# Tuning a nanobody against a DUF6314 domain

The starting design is a 118-residue nanobody that lies against the strands and adjoining loops of its target, a DUF6314 domain-containing protein from Gammaproteobacteria.

Target sequence: MEFTSHSGPASQCAWSGQGRGSVTTEPFADGVKFHERGHFRPSGSKREIAFTNTYRWEFVSGGLRLFHERRGAEHAVWLFDLEETPGGDWLARHAHQCGEDRYTARLTPSATGFELRWRIDGPRKDEHLHYRYAQQ

Starting nanobody: EVQLQESGGGLVQAGGSLRLSCAASGSIASNDYVGWYRQAPGKQREVVAVILGRRLILYVDSVKGRFTISRDNAKNTVYLQMNSLKPEDTAVYYCNVSYRGWGNYREWGKGTLVTVSS

A model of the two together, with the target as the first chain:
């Protein structure tokens, strides 16, 4: 698995970088958890930062539901729900809105996995995150 | 309402192959997902492979590279090709679908038993 993280041109917090790592899947009846482990290099830096993340993908009627788990399922944060478009991509238009920030996402299937692009759009934020997952 | 019927299970030696079939009584082309699931003795039912929408396919780590999910929309059939079978693949295998547009209704069938001997 590979991913790229990119922050857009917001006036206060503009940073980007590249990450890469591996994903281990943990299946359950209504979905799968992605246990991510890797390294992230901020733009303009030679240093890498080790990271772990757990994302829970739930298969729900009408779509896919994504959670970020910090310290197990009880502290999971709902991120967004994705619905399939006629073209086969999946979109999150109203996944989560907290204060003035709006979260949108696009999932694009590929032959070996999928890409996930997040956008966080608010008065002081314009963040784009791009993950590429490969299942080989 | 779409009804599903699993078949193709049986006893097989380790390293062998089986092809599971899931026949649907109606169209499955518009379902949010179609998938194969398994339940080993004493364990919870878990997803094995799933087709999400038109072209997104997900396999769990334990079967990746060995199992292939596919569907034939003209025949309203979902398949699971299982190669290089291992004793730990022994389980009852179930097919299921997301019921698009009608809520979260899902009814599990009886499944098909796969037994892999060493």
């Amino acid at each position: 698995m590979e991913f790229t993280s990119h922050s857009g041109p917001a006036s206060q917090c503009a940073w980007s970088g590249q990450g890469r790592g591996s994903v281990t899947t943990e299946p359950f009846a209504d979905g799968v958890k992605f246990h991510e482990r890797g390294h992230f290099r901020p733009s303009g830096s030679k240093r890498e930062i080790a990271f772990t993340n757990t994302y829970r993908w739930e298969f729900v009627s009408g779509g896919l539901r994504l959670f970020h788990e910090r310290r197990g399922a009880e502290h999971a944060v709902w991120l967004f729900d994705l619905e399939e478009t006629p073209g086969g991509d999946w979109l999150a238009r109203h996944a989560h809105q907290c204060g003035e920030d709006r979260y949108t996402a696009r999932l694009t299937p590929s032959a070996t996995g999928f890409e996930l692009r997040w956008r966080i759009d608010g008065p002081r934020k314009d963040e784009h995150l791009h993950y590429r997952y490969a299942q080989q | 309402e779409v009804q599903l019927q699993e078949s193709g299970g049986g006893l097989v030696q380790a390293g062998g192959s089986l092809r599971l079939s899931c026949a649907a009584s109606g169209s499955i082309a518009s379902n949010d997902y179609v998938g194969w699931y398994r339940q080993a003795p004493g364990k919870q039912r878990e997803v094995v492979a799933v087709i999400l929408g038109r072209r997104l396919i997900l396999y769990v780590d334990s079967v990746k590279g060995r199992f292939t999910i596919s569907r034939d929309n003209a025949k309203n059939t979902v398949y699971l090709q299982m190669n290089s079978l291992k004793p730990e693949d022994t389980a009852v295998y179930y097919c299921n679908v997301s019921y698009r547009g009608w809520g979260n209704y899902r009814e599990w069938g009886k499944g098909t038993l796969v037994t892999v001997s060493s």

Numbering is sequential along each chain and follows no antibody scheme. The structures are computed, and every verdict on binding is a prediction from a modeled interface, with nothing measured.

CDR2 supplies much of the contact. The nanobody's Val50, Leu52 and Leu58, with Tyr33 of CDR1, gather around target Phe59, while its Arg54 and Arg55 pair with target Glu84 and Asp89. The framework meets target Thr25, Pro27 and Phe28, and CDR3 adds a salt bridge from Arg106 to target Asp30. This is the first working design, against which mutations are judged until one improves on it.

## Step 1: p.Arg100Asp

This CDR3 charge reversal is predicted to be severely harmful. Arg100 has no stable contact with the target, yet with aspartate the nanobody cannot be placed with confidence. The contacts offer no explanation, although repulsion from this acidic face is plausible. Arginine stays.

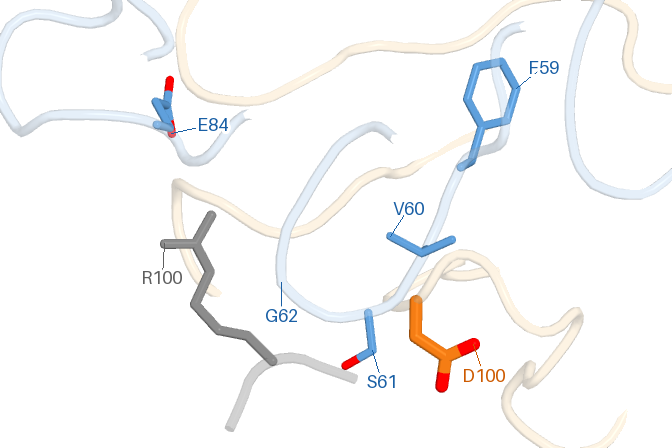
Close-up of p.Arg100Asp laid onto the earlier pose, with the old side chain gray, the new one orange and target Phe59, Val60, Ser61, Gly62 and Glu84 blue. Each close-up shows one of several predicted models, with close polar atoms joined by dashes; the description keeps to bonds found in a majority of the models.

## Step 2: p.Arg54Thr

Predicted affinity falls with threonine at this CDR2 position. Arg54 forms a salt bridge with target Glu84 and hydrogen-bonds to the backbone of Thr85 and Pro86. Threonine still bonds to Glu84 but lacks the charge and reach for the rest. Framework Val47 also loses its contacts with target Phe28 and Phe59. The mutation is dropped.

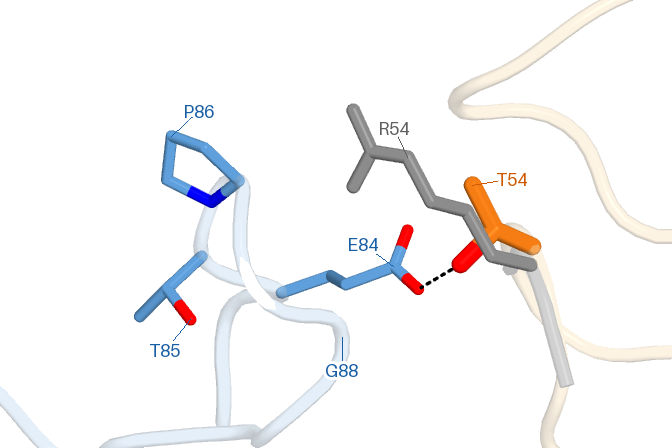
The p.Arg54Thr site with target Glu84, Thr85, Pro86 and Gly88.

## Step 3: p.Asn104His

Histidine here in CDR3 is predicted to be neutral. Asn104 only grazes target Ser61, whereas histidine bonds to the backbone of target Phe59 and rests against Val60. Extra contacts need not bring a net gain, and the working design is unchanged.

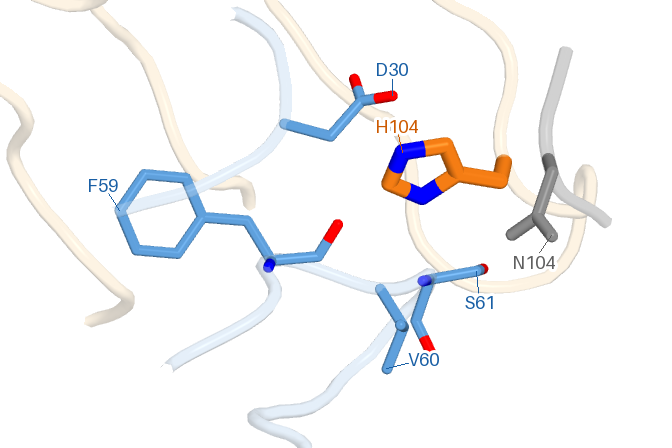
Target Asp30, Phe59, Val60 and Ser61 around p.Asn104His.

## Step 4: p.Arg54Lys/p.Leu58Ile

These conservative CDR2 mutations are together expected to reduce affinity. Lysine keeps the charge but loses the salt bridge to target Glu84, and isoleucine merely brushes target Phe59, which leucine lay firmly against. Nanobody Gly101 gains a bond to target Ser61, while Val47 again lets go of Phe28 and Phe59. Either mutation could be responsible, and neither is kept.

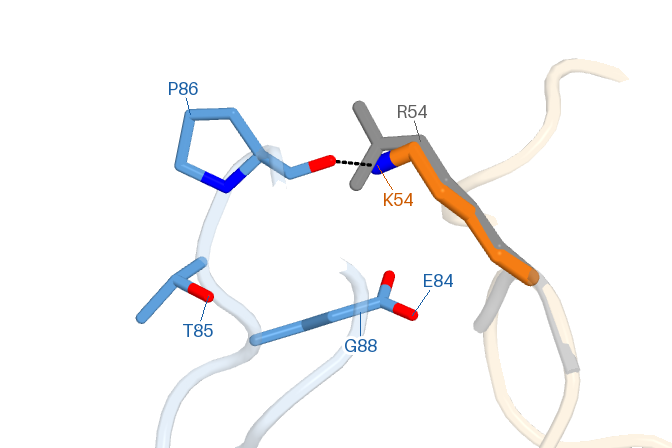
Close-up of p.Arg54Lys beside target Glu84, Thr85, Pro86 and Gly88.

## Step 5: p.Tyr59His/p.Gly103Leu

The pair is predicted to be deleterious. In CDR2, nanobody Tyr59 bonds through its backbone to target Gln135, which histidine hardly reaches. In CDR3, leucine skims target Ser61 just as glycine did, adding bulk without packing. The lost bond or a stiffer loop might be the cost, and both mutations are discarded.

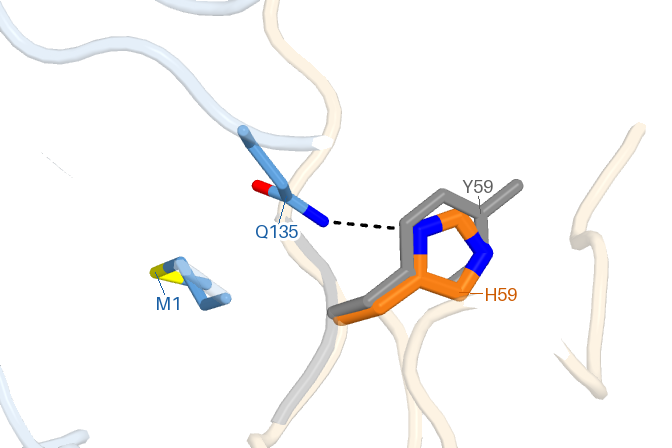
The p.Tyr59His site with target Met1 and Gln135.

## Step 6: p.Gly53Leu/p.Leu58Asp

Predicted affinity falls steeply with these CDR2 mutations, and no reliable binding mode remains. Gly53 sits at the edge of target Glu84 and Trp90, where leucine may not fit. Aspartate at 58 replaces a nonpolar partner of target Phe59 with a charge. Either could be disruptive, and the working design stands.

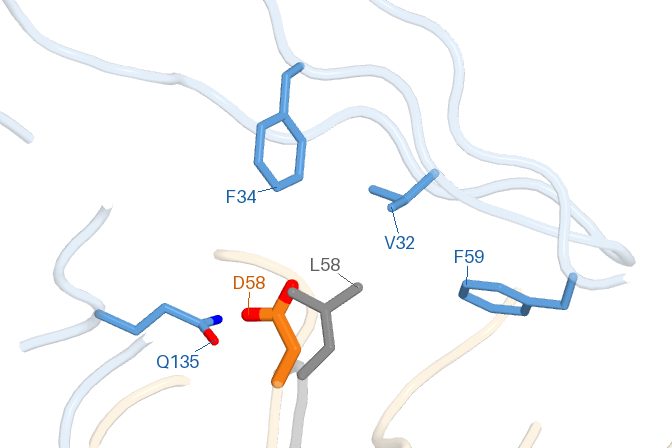
A view of p.Leu58Asp laid onto the earlier pose, with target Val32, Phe34, Phe59 and Gln135.

## Step 7: p.Leu56Gln

Glutamine at this CDR2 position is predicted to be very harmful. Leu56 nestles among target Leu107, Pro109 and Phe114, and the variant has no dependable placement. This nonpolar patch probably gives an amide little to bond with, so leucine stays.

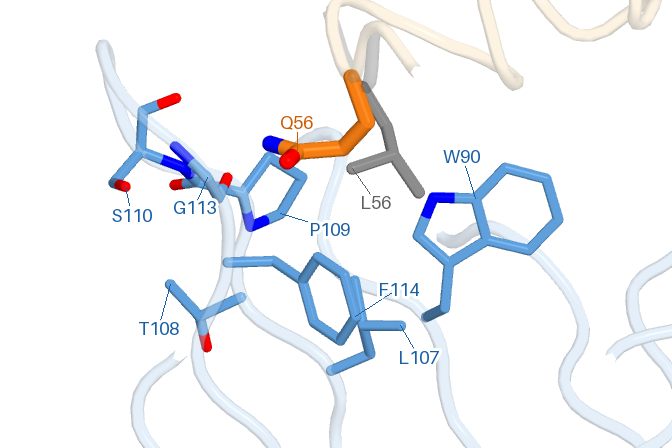
The p.Leu56Gln variant laid onto the earlier pose, near target Trp90, Leu107, Pro109 and Phe114.

## Step 8: p.Leu52Trp

This CDR2 enlargement is expected to reduce affinity sharply. Leu52 fits between target Phe59, Leu64 and Trp90, and with tryptophan the modeled complex becomes uncertain. The indole is presumably too bulky for the space, and the mutation is dropped.

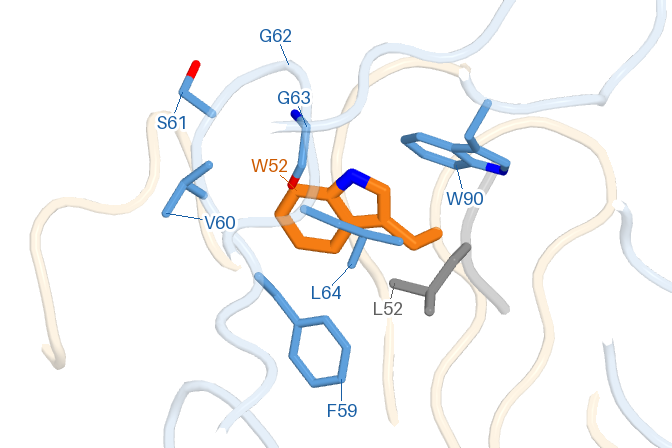
Close-up of p.Leu52Trp with target Phe59 through Leu64 and Trp90.

## Step 9: p.Tyr99Phe

Removing this CDR3 hydroxyl is predicted to be beneficial. Tyr99 only brushes target Ser61, and phenylalanine has no persistent contact, so the effect seems indirect. Nanobody Tyr33 now bonds to the backbone of target Gly63 and lies against Trp90, and Arg55 reaches the backbone of target Gly87. Meanwhile Leu52 loses target Leu64 and Trp90. This variant becomes the working design.

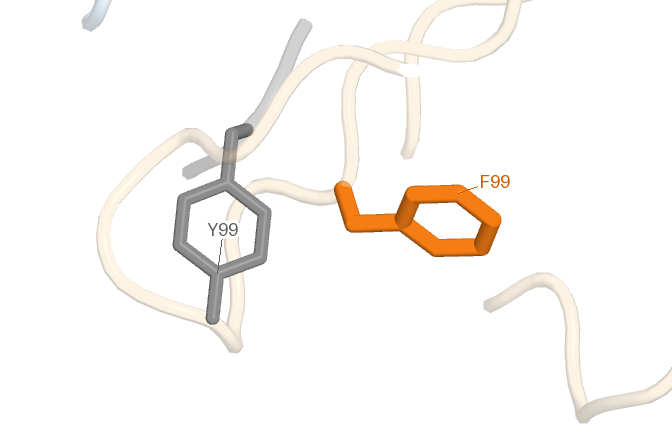
Close-up of p.Tyr99Phe, with no target residue near enough to be drawn.

## Step 10: p.Arg100Ala

Predicted affinity falls heavily on trimming this CDR3 arginine. It now lightly touches target Gly62, Gly63 and Trp90, and alanine leaves no trustworthy complex. Since alanine adds no negative charge, repulsion alone cannot explain this position. Arginine's own charge or length appears to matter, and it is retained.

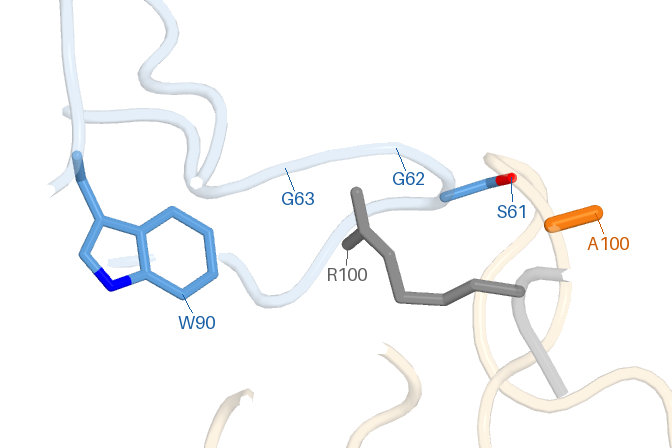
The p.Arg100Ala variant laid onto the earlier pose, with target Ser61, Gly62, Gly63 and Trp90.

## Step 11: p.Arg54Asn

Asparagine is predicted to be strongly deleterious and is not adopted. Arg54 pairs with target Glu84 and lies along Pro86 and Gly88, while the variant has no convincing placement. Lost charge and reach may contribute, but they do not explain why the damage exceeds that of threonine in the starting design.

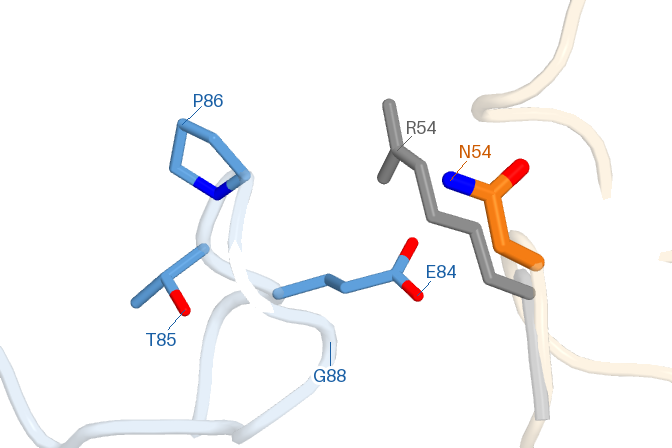
Target Glu84, Thr85, Pro86 and Gly88 around p.Arg54Asn.

## Step 12: p.Leu56Ile

This swap of isomers is expected to reduce affinity greatly. Leucine fits against target Leu107, Pro109 and Phe114, but isoleucine, like glutamine, gives no well-defined complex. The patch seems to select for shape as well as hydrophobicity, and branching next to the backbone may spoil the fit. Leucine remains.

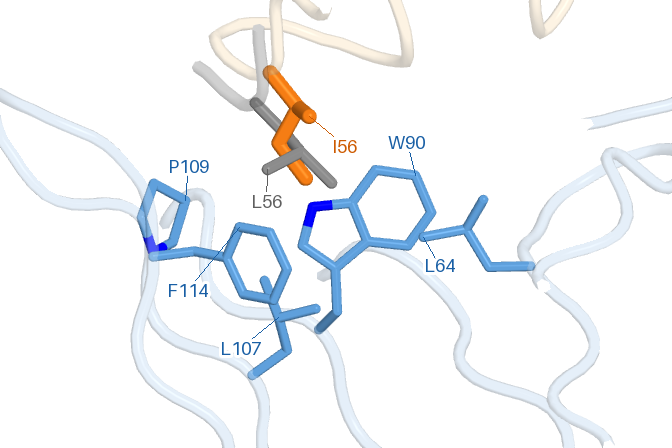
Close-up of p.Leu56Ile with target Leu64, Trp90, Leu107, Pro109 and Phe114.

## Step 13: p.Tyr33Asp/p.Arg54Thr

The combination is predicted to be harmless, with no gain. Aspartate gives up Tyr33's bond to target Gly63 and most of its contact with Trp90, and threonine again holds Glu84 without a salt bridge. Nanobody Leu52 regains target Leu64 and Trp90, while Tyr37, Val47 and Arg55 each lose contact elsewhere. Threonine alone was costly in step 2, so its effect apparently depends on context. Neither mutation is carried forward.

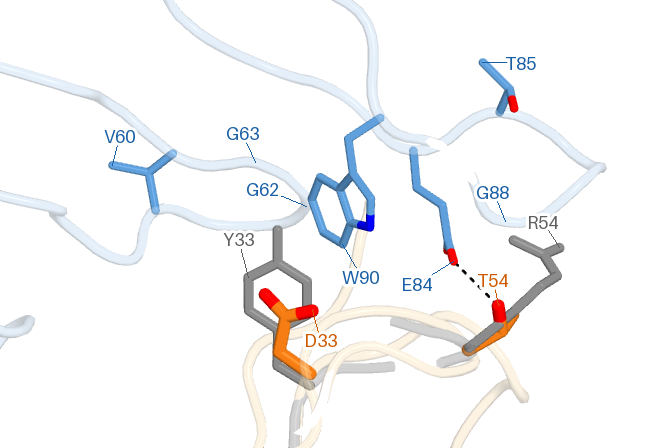
The p.Tyr33Asp/p.Arg54Thr sites with target Val60, Gly62, Gly63, Glu84, Thr85, Gly88 and Trp90.

## Step 14: p.Tyr33His/p.Trp102Arg

Predicted affinity rises with this pair. Histidine keeps tyrosine's contacts with target Gly63 and Trp90 and adds a bond to the backbone of Val60. Nanobody Leu52 recovers target Leu64 and Phe99 bonds through its backbone to Ser61, although Tyr37 and Val47 lose contacts. Neither residue at CDR3 position 102 engages the target steadily, but arginine's charge could suit the acidic surface. The credit cannot be divided, and both mutations join the working design.

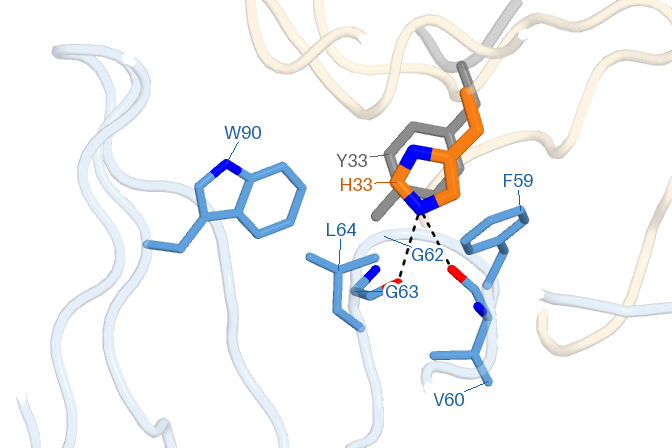
Close-up of p.Tyr33His with target Phe59, Val60, Gly62, Gly63, Leu64 and Trp90.

## Step 15: p.Arg54Met/p.Tyr59Asn

Predicted affinity holds about level with these CDR2 mutations. Methionine loses arginine's salt bridge to target Glu84 and its bond to Thr85, but keeps the backbone bond to Glu84 and the packing on Glu84 and Pro86. Asn59 bonds through its backbone to target Gln135, a contact Tyr59 no longer makes. Gain and loss may cancel, and the working design stays.

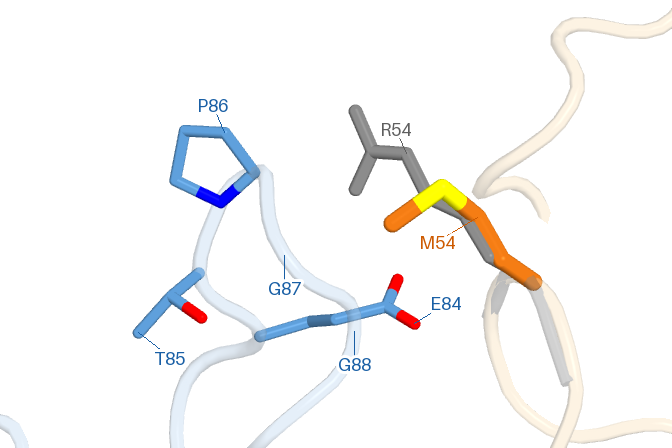
The p.Arg54Met site with target Glu84 through Gly88.

## The resulting design and what the target wants

The best design carries p.Tyr33His/p.Tyr99Phe/p.Trp102Arg. It has a confidently modeled interface and is predicted to bind far better than the start.

Final nanobody: EVQLQESGGGLVQAGGSLRLSCAASGSIASNDHVGWYRQAPGKQREVVAVILGRRLILYVDSVKGRFTISRDNAKNTVYLQMNSLKPEDTAVYYCNVSFRGRGNYREWGKGTLVTVSS

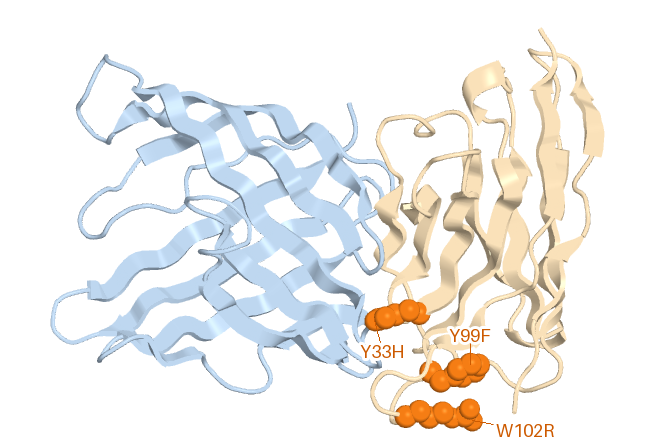
The whole final complex, with the target pale blue, the nanobody pale orange and the side chains that differ from the start as orange spheres.

The predictions favor a closely fitted nonpolar CDR2: Leu56 against target Leu107, Pro109 and Phe114, Leu52 against Phe59 and Leu64, and Leu58 against Phe59 and Phe114. They also favor arginines facing the surrounding acids. Nanobody Arg100, at first without a stable contact, ends up paired with target Glu83. Arg54 pairs with target Glu84 and is the safest choice there, although threonine and methionine are tolerated in particular combinations. The salt bridges from Arg55 to target Asp89 and from Arg106 to Asp30, like the framework contacts with target Thr25 and Pro27, go untested by mutation.

Near the target's Val60 to Gly63 turn, the models prefer Phe99, along with the backbone-bonding His33 introduced together with Arg102. They argue against tryptophan at 52, a polar or beta-branched residue at 56, asparagine at 54, alanine or aspartate at 100, and leucine at 53 combined with aspartate at 58.